The site on this esterase from Bacteroidales poses a problem of mixed chemistry. A binder has to cover a greasy patch formed by the target's Leu9, Leu88, Leu99, Leu148 and Leu171 while accommodating the charges around it, including Lys16, Glu97, Glu147 and Glu176. All structures and binding changes described here come from computation, and none has been measured.

The target sequence is: MKVLFIHGLASSGVYKMASSLRILLKGSEVIAPDVPINPHEALDLLEGICRDDLPDLIVGLSLGGFWAQKLRGHRKILVNPDFHISRLLRTMTGEREYLSPRRDGALTFTVTDAMCDEYARLEAAQFDGLSPEEIALTTGMFADRDELVNCKDEFDRFYPRRAHTYPGTHLPNYPEIKKYILPVIESGL

The starting design, a 64-residue helical minibinder, is: MSARMEKIIKRLIKRLGSEEAYEAFVRRQMGGPASELSDRNVLYLAAYYFDENDPDDPNNPADD

The two are predicted to dock like this:
Amino acid sequence: MKVLFIHGLASSGVYKMASSLRILLKGSEVIAPDVPINPHEALDLLEGICRDDLPDLIVGLSLGGFWAQKLRGHRKILVNPDFHISRLLRTMTGEREYLSPRRDGALTFTVTDAMCDEYARLEAAQFDGLSPEEIALTTGMFADRDELVNCKDEFDRFYPRRAHTYPGTHLPNYPEIKKYILPVIESGL
Amino acid sequence: MSARMEKIIKRLIKRLGSEEAYEAFVRRQMGGPASELSDRNVLYLAAYYFDENDPDDPNNPADD
Repeated sequence: MKVLFIHGLASSGVYKMASSLRILLKGSEVIAPDVPINPHEALDLLEGICRDDLPDLIVGLSLGGFWAQKLRGHRKILVNPDFHISRLLRTMTGEREYLSPRRDGALTFTVTDAMCDEYARLEAAQFDGLSPEEIALTTGMFADRDELVNCKDEFDRFYPRRAHTYPGTHLPNYPEIKKYILPVIESGL
Repeated sequence: MSARMEKIIKRLIKRLGSEEAYEAFVRRQMGGPASELSDRNVLYLAAYYFDENDPDDPNNPADD
């Protein structure tokens, strides 16, 4: 199986969930790119991976869940997706430090008002044109103690009966991935 | 600021080692003083900091 893992804001492809998936999904390849903050560059990169590598599954965490949803025609698991990241980004304009190492050695990224406007435009349209086929490809995993992001009610409006709730916080650790997320991944094999 | 947010901030200060270290961390990540943080800003910083230092996660990249 080929898995595309999409990390959250200020993170990278070396984020520990990618390693957890490699351990738990023996014999599978996990592609975990460093996603640019610029939304057009991010989408171009991710769509290119989908065309070239044809992943069997996309796993998106937080902001990566927003991206995973937009990659139509693939089975996807959205883990605590943040459908409104522009709200946080608007408070972070300027040069900001990455929270995880980037493969190119970059230490900072820049958030502009124009970038926030573009995220807001993409967010406003993110649920447009959902077909029954696309809904059936999508699963949402929502931690019951997620104090940072609370998008489950919004997800349920557009993806009826596609959400799972599990005990946890915004960013799942290895035991939580193994116990709650892995069974959902494996049930679709 | 709620009692819940004050508790999270106190825990974050303790893990960073001092109020001074917390202020420096906030300025690097958010571009301004801790006094200007919204609750969502605090939750964002705490979520990522505690995840990176989660004692129950054997796959933490670990501080260098």

Each round makes substitutions in the template, meaning the best binder so far.

Round 1 combines Arg28Asp in helix 2, Asp51Glu in helix 3 and Asp57Glu in the tail loop, and is predicted to diminish binding sharply. In the template, Arg28 forms a salt bridge with the target's Glu97, and both aspartates pair with the target's Lys16. The variant has no reliable pose, but an acid facing Glu97 plausibly turns attraction into repulsion.

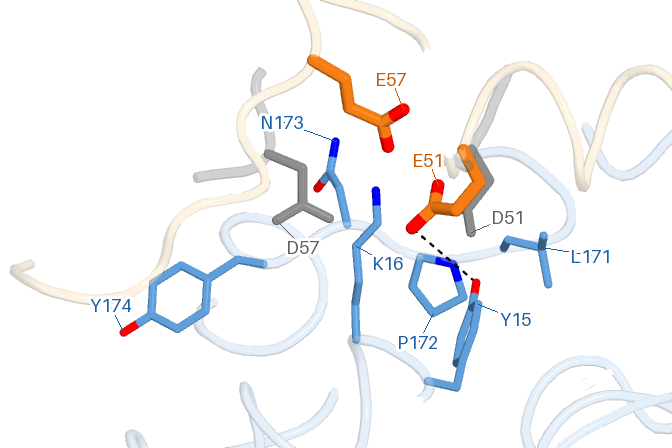
Asp51Glu and Asp57Glu near the target's Tyr15, Lys16 and Asn173, with old side chains gray, new ones orange and target residues blue. Throughout, dashed lines are the polar contacts of just the one model drawn; the discussion ignores those that don't recur across predictions.

Round 2 brings Gly31Glu and Asn60Asp in loops and Arg40Ser in helix 3, and predicted binding falls steeply. The original residues respectively graze the target's Arg96, hydrogen-bond to its Lys16 and rest on its Leu88. The model cannot place the variant with confidence, so the cause stays open.

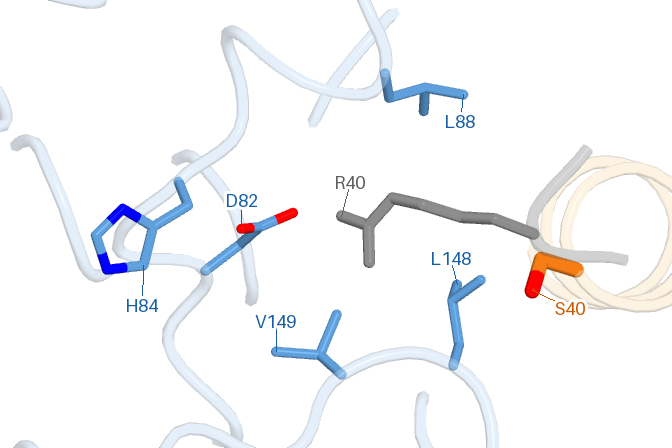
Arg40Ser near the target's Asp82, Leu88 and Leu148.

In round 3, Gln29His in helix 2 with Tyr44Phe and Asp51Ser in helix 3 is predicted to boost binding. Where glutamine only brushed the target, His29 hydrogen-bonds to the Glu97 backbone and lies against Leu99. Phe44 keeps the target's Leu9 and Leu88 and trades Met92 for Leu99 and Leu148, a greasy setting that may suit a ring without a hydroxyl. Ser51 retains the hydrogen bond to the target's Tyr15 but gives up Lys16. The credit cannot be divided, and all three enter the template.

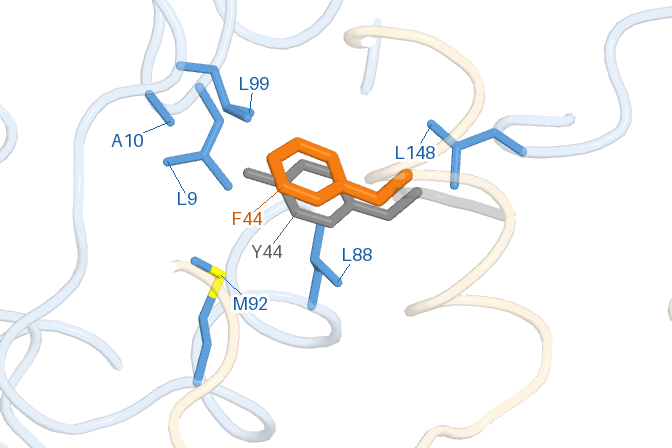
Tyr44Phe among the target's Leu9, Leu88, Leu99 and Leu148.

Round 4 makes only Met30Ile, in helix 2, which boosts predicted binding and is kept. Isoleucine preserves the backbone hydrogen bond to the target's Arg96, while packing on the target's Met92 disappears, as does a bond from the binder's Glu52 to the target's Ser100. These contacts do not explain the gain.

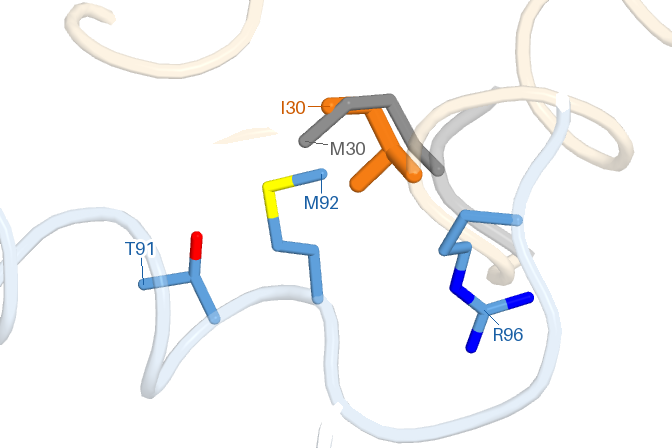
Met30Ile beside the target's Thr91, Met92 and Arg96.

Round 5 joins Arg40Thr in helix 3 to Ala62Leu and Asp63Arg in the tail, and the prediction is again a boost. Asp63 had no steady partner, whereas Arg63 forms a salt bridge with the target's Glu176 and hydrogen-bonds to its Thr169 and Leu171 backbone. Thr40 forfeits a salt bridge to the target's Asp82, and Leu62 hardly reaches the surface. The long, positive Arg63 is therefore the likeliest contributor, though it is not tested alone. All three carry forward.

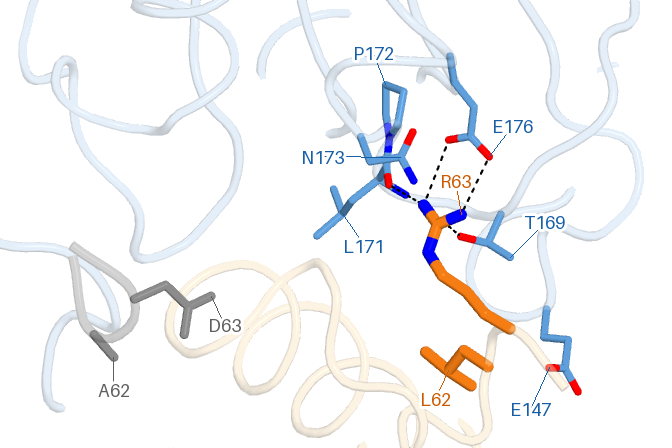
Asp63Arg and Ala62Leu near the target's Thr169, Leu171 and Glu176, with the old binder overlaid on the new pose.

With Arg28Tyr and Ile30Glu in helix 2 and Pro55Glu in the tail, round 6 is expected to diminish binding greatly. No dependable pose emerges. Tyrosine cannot reproduce Arg28's salt bridge to the target's Glu97, and Glu30 puts a charge where isoleucine, in the current template, touches the target's Met92. Either could be costly, as could losing the proline that leans on the target's Lys16.

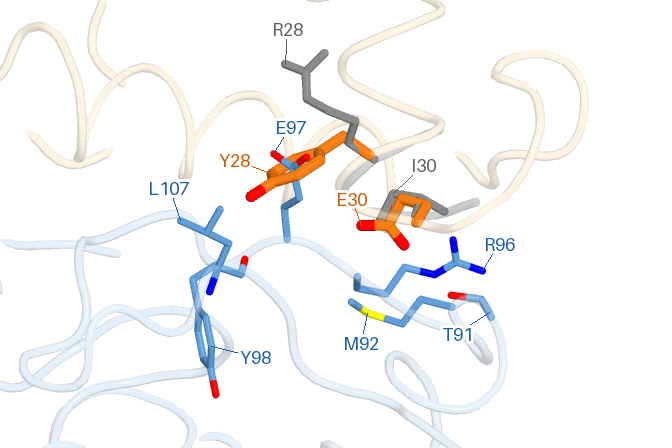
Arg28Tyr and Ile30Glu near the target's Met92, Arg96 and Glu97, with the variant overlaid on the earlier pose.

Round 7 tries Arg4Ala in helix 1, Phe25Leu in helix 2 and Ser51Asp in helix 3, and predicted binding is much diminished. Ala4 loses the salt bridge to the target's Glu147, and Leu25 no longer reaches its Leu99. Asp51 exchanges the hydrogen bond to the target's Tyr15 for bonds to Lys16 and Thr169. The binder's Phe44 also slips off the target's Leu148, so several small losses may be adding up.

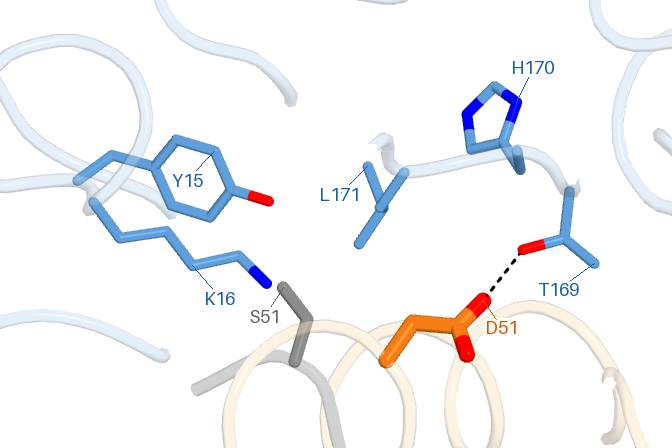
Ser51Asp near the target's Tyr15, Lys16 and Thr169.

Round 8 tests Tyr48His alone in helix 3 and leaves predicted binding essentially unchanged. The smaller ring covers the target's Leu99 and Leu171 just as tyrosine does, which suggests that either will serve, although the binder's Phe25, Ile30 and Pro55 lose packing contacts. The template keeps tyrosine.

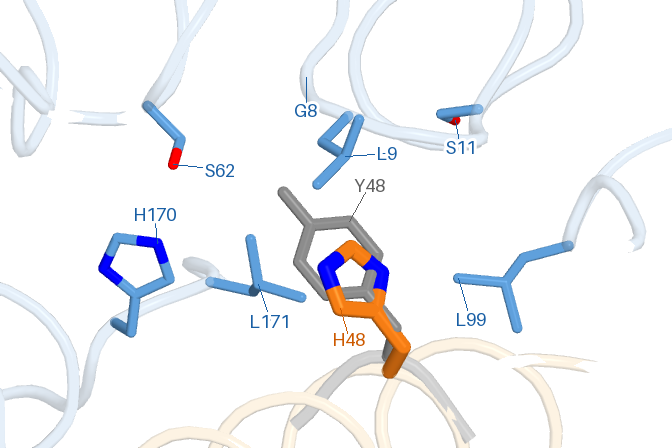
Tyr48His beside the target's Leu9, Leu99 and Leu171.

Ile30Val in helix 2, with Leu43Ala and Glu52Asp in helix 3, makes up round 9 and is predicted to diminish binding. Each side chain gets shorter and loses reach: Val30 leaves the target's Met92, Ala43 keeps Leu148 but not Glu147, and Asp52 keeps Tyr15 but not Leu99 or Ser100. Thinner coverage of the surface is a reasonable explanation.

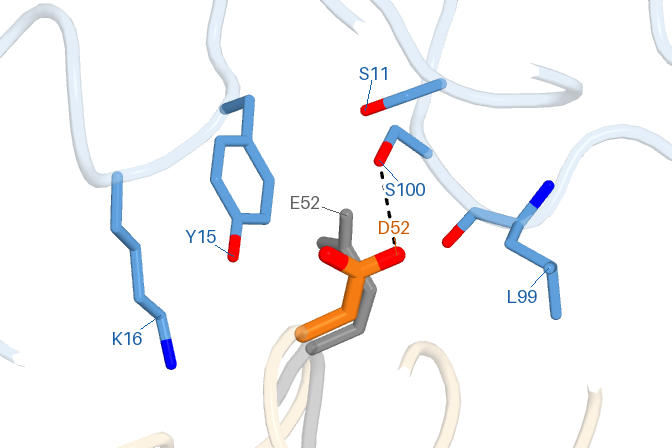
Glu52Asp near the target's Tyr15, Leu99 and Ser100.

Round 10 places Tyr48Glu, Ser51Asp and Glu52Val in helix 3, and predicted binding holds about level. Glu48 touches the target's Leu99 but loses Leu171, and Val52 has no stable contact. Asp51 keeps the bond to the target's Tyr15 and adds a salt bridge to its Lys16, perhaps offsetting those losses. Aspartate here is thus unlikely to explain round 7 by itself. The template stays as it is.

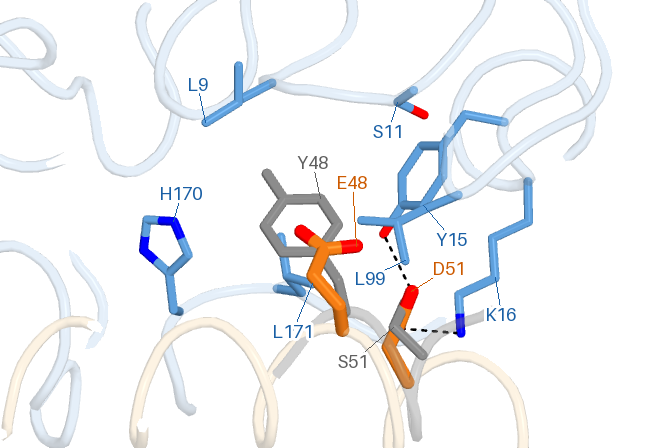
Ser51Asp and Tyr48Glu near the target's Tyr15, Lys16, Leu99 and Leu171.

In round 11, Tyr22Phe in helix 2 makes no appreciable difference to predicted binding. Neither ring has a lasting contact with the target, so the hydroxyl appears to matter little at the interface. The substitution is not kept.

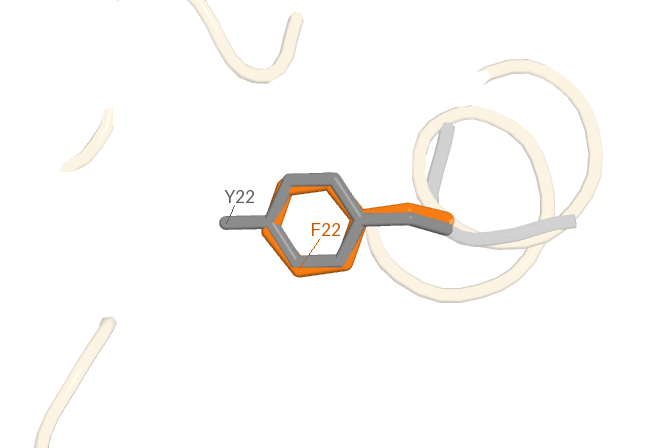
Tyr22Phe, with no target residue close enough to draw.

Round 12 combines Arg27Gln in helix 2 with Leu43Ile and Tyr48His in helix 3, for a large predicted drop in binding. The variant lacks a trustworthy pose. Since His48 alone is neutral, suspicion falls on the other two. Arg27 makes a backbone hydrogen bond to the target's Arg96, and Leu43 sits on its Glu147 and Leu148, where isoleucine's branching near the backbone might fit poorly.

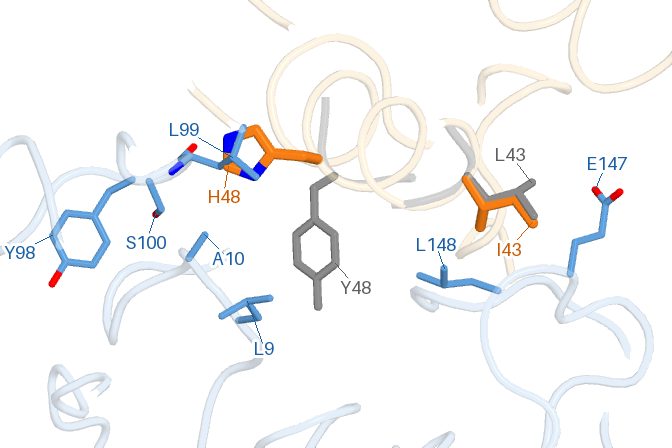
Tyr48His and Leu43Ile near the target's Leu99, Glu147 and Leu148, with the variant overlaid on the earlier pose.

Round 13 pairs Tyr48His with Pro58Lys and Asn59Asp in the tail, and is predicted to boost binding. His48 again covers the target's Leu99 and Leu171, while positions 58 and 59 have no steady contact before or after. Nearby, the binder's Asp57 gains a hydrogen bond to the target's Asn173 and Arg63 settles against its Thr169, though some packing is lost elsewhere. Given round 8, the tail substitutions may help indirectly by reshaping the loop. All three join the template.

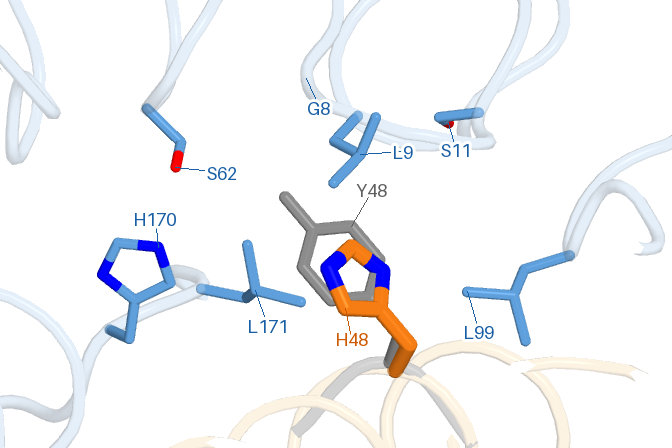
Tyr48His near the target's Leu99, His170 and Leu171.

Round 14 introduces Arg28Lys in helix 2 with Phe44Leu and Ala47Arg in helix 3, and predicted binding diminishes severely. With no credible pose, the reasons are conjecture. Leucine may underfill the space Phe44 occupies among the target's leucines, and arginine brings bulk and charge where Ala47 meets the target's Leu171. Lysine keeps Arg28's charge but may engage the target's Glu97 less well.

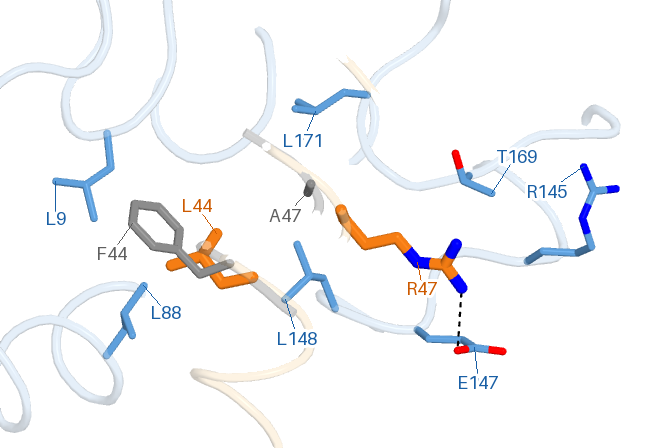
Phe44Leu and Ala47Arg near the target's Leu9, Leu88, Leu148 and Leu171.

In round 15, Thr40Arg in helix 3 with Arg63Pro and Asp64Leu in the tail is predicted to diminish binding. Pro63 loses all of arginine's links to the target's Thr169, Leu171 and Glu176, and Leu64 drops a backbone hydrogen bond to its Arg145. Arg40 packs on the target's Leu88 and the pose shifts. The result fits the idea that the tail acts as an anchor.

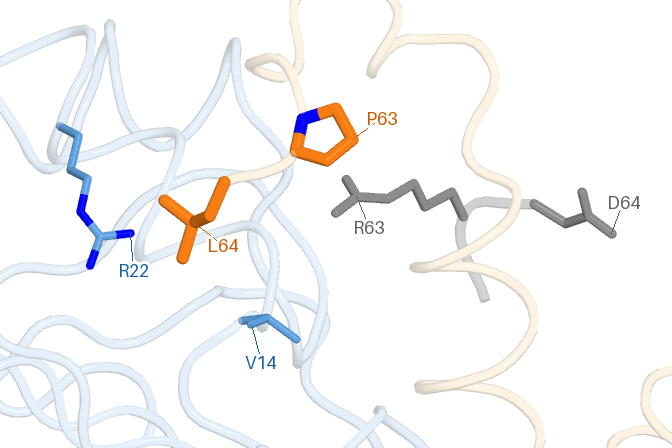
Arg63Pro and Asp64Leu with the target's Val14 and Arg22, the old binder overlaid on the new pose.

The best design is the template from round 13, which has a confidently modelled interface and is predicted to bind far better than the start. It carries Gln29His, Met30Ile, Arg40Thr, Tyr44Phe, Tyr48His, Asp51Ser, Pro58Lys, Asn59Asp, Ala62Leu and Asp63Arg.

Its sequence is: MSARMEKIIKRLIKRLGSEEAYEAFVRRHIGGPASELSDTNVLFLAAHYFSENDPDDKDNPLRD

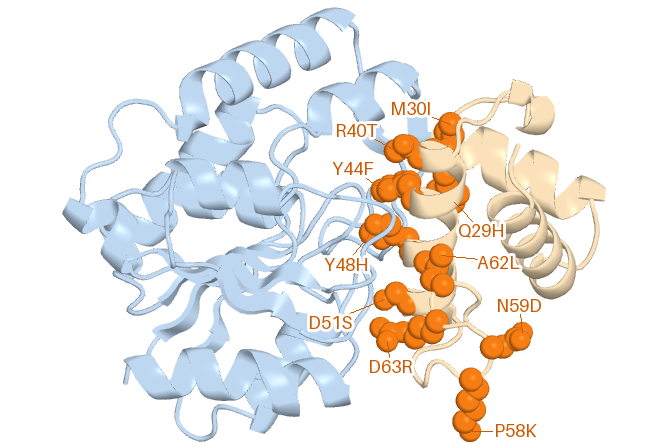
The whole final complex, with the target pale blue, the binder pale orange and side chains that differ from the start as orange spheres.

The predictions favor a binder whose helix 3 covers the target's leucines, with phenylalanine at 44, leucine at 43, a small residue at 47 and a ring such as histidine or tyrosine at 48. Position 51 suits a short hydrogen-bonding side chain facing the target's Tyr15. Helix 2 holds the target's Arg96 and Glu97 largely through backbone bonds, with histidine favored at 29 and isoleucine at 30. Around the rim, arginines at 4, 28 and 63 meet the target's Glu147, Glu97 and Glu176. The predictions argue against removing those arginines, shrinking the side chains at 43 and 44, or adding charge at 30 or 47, though each of these warnings rests on substitutions made in combination.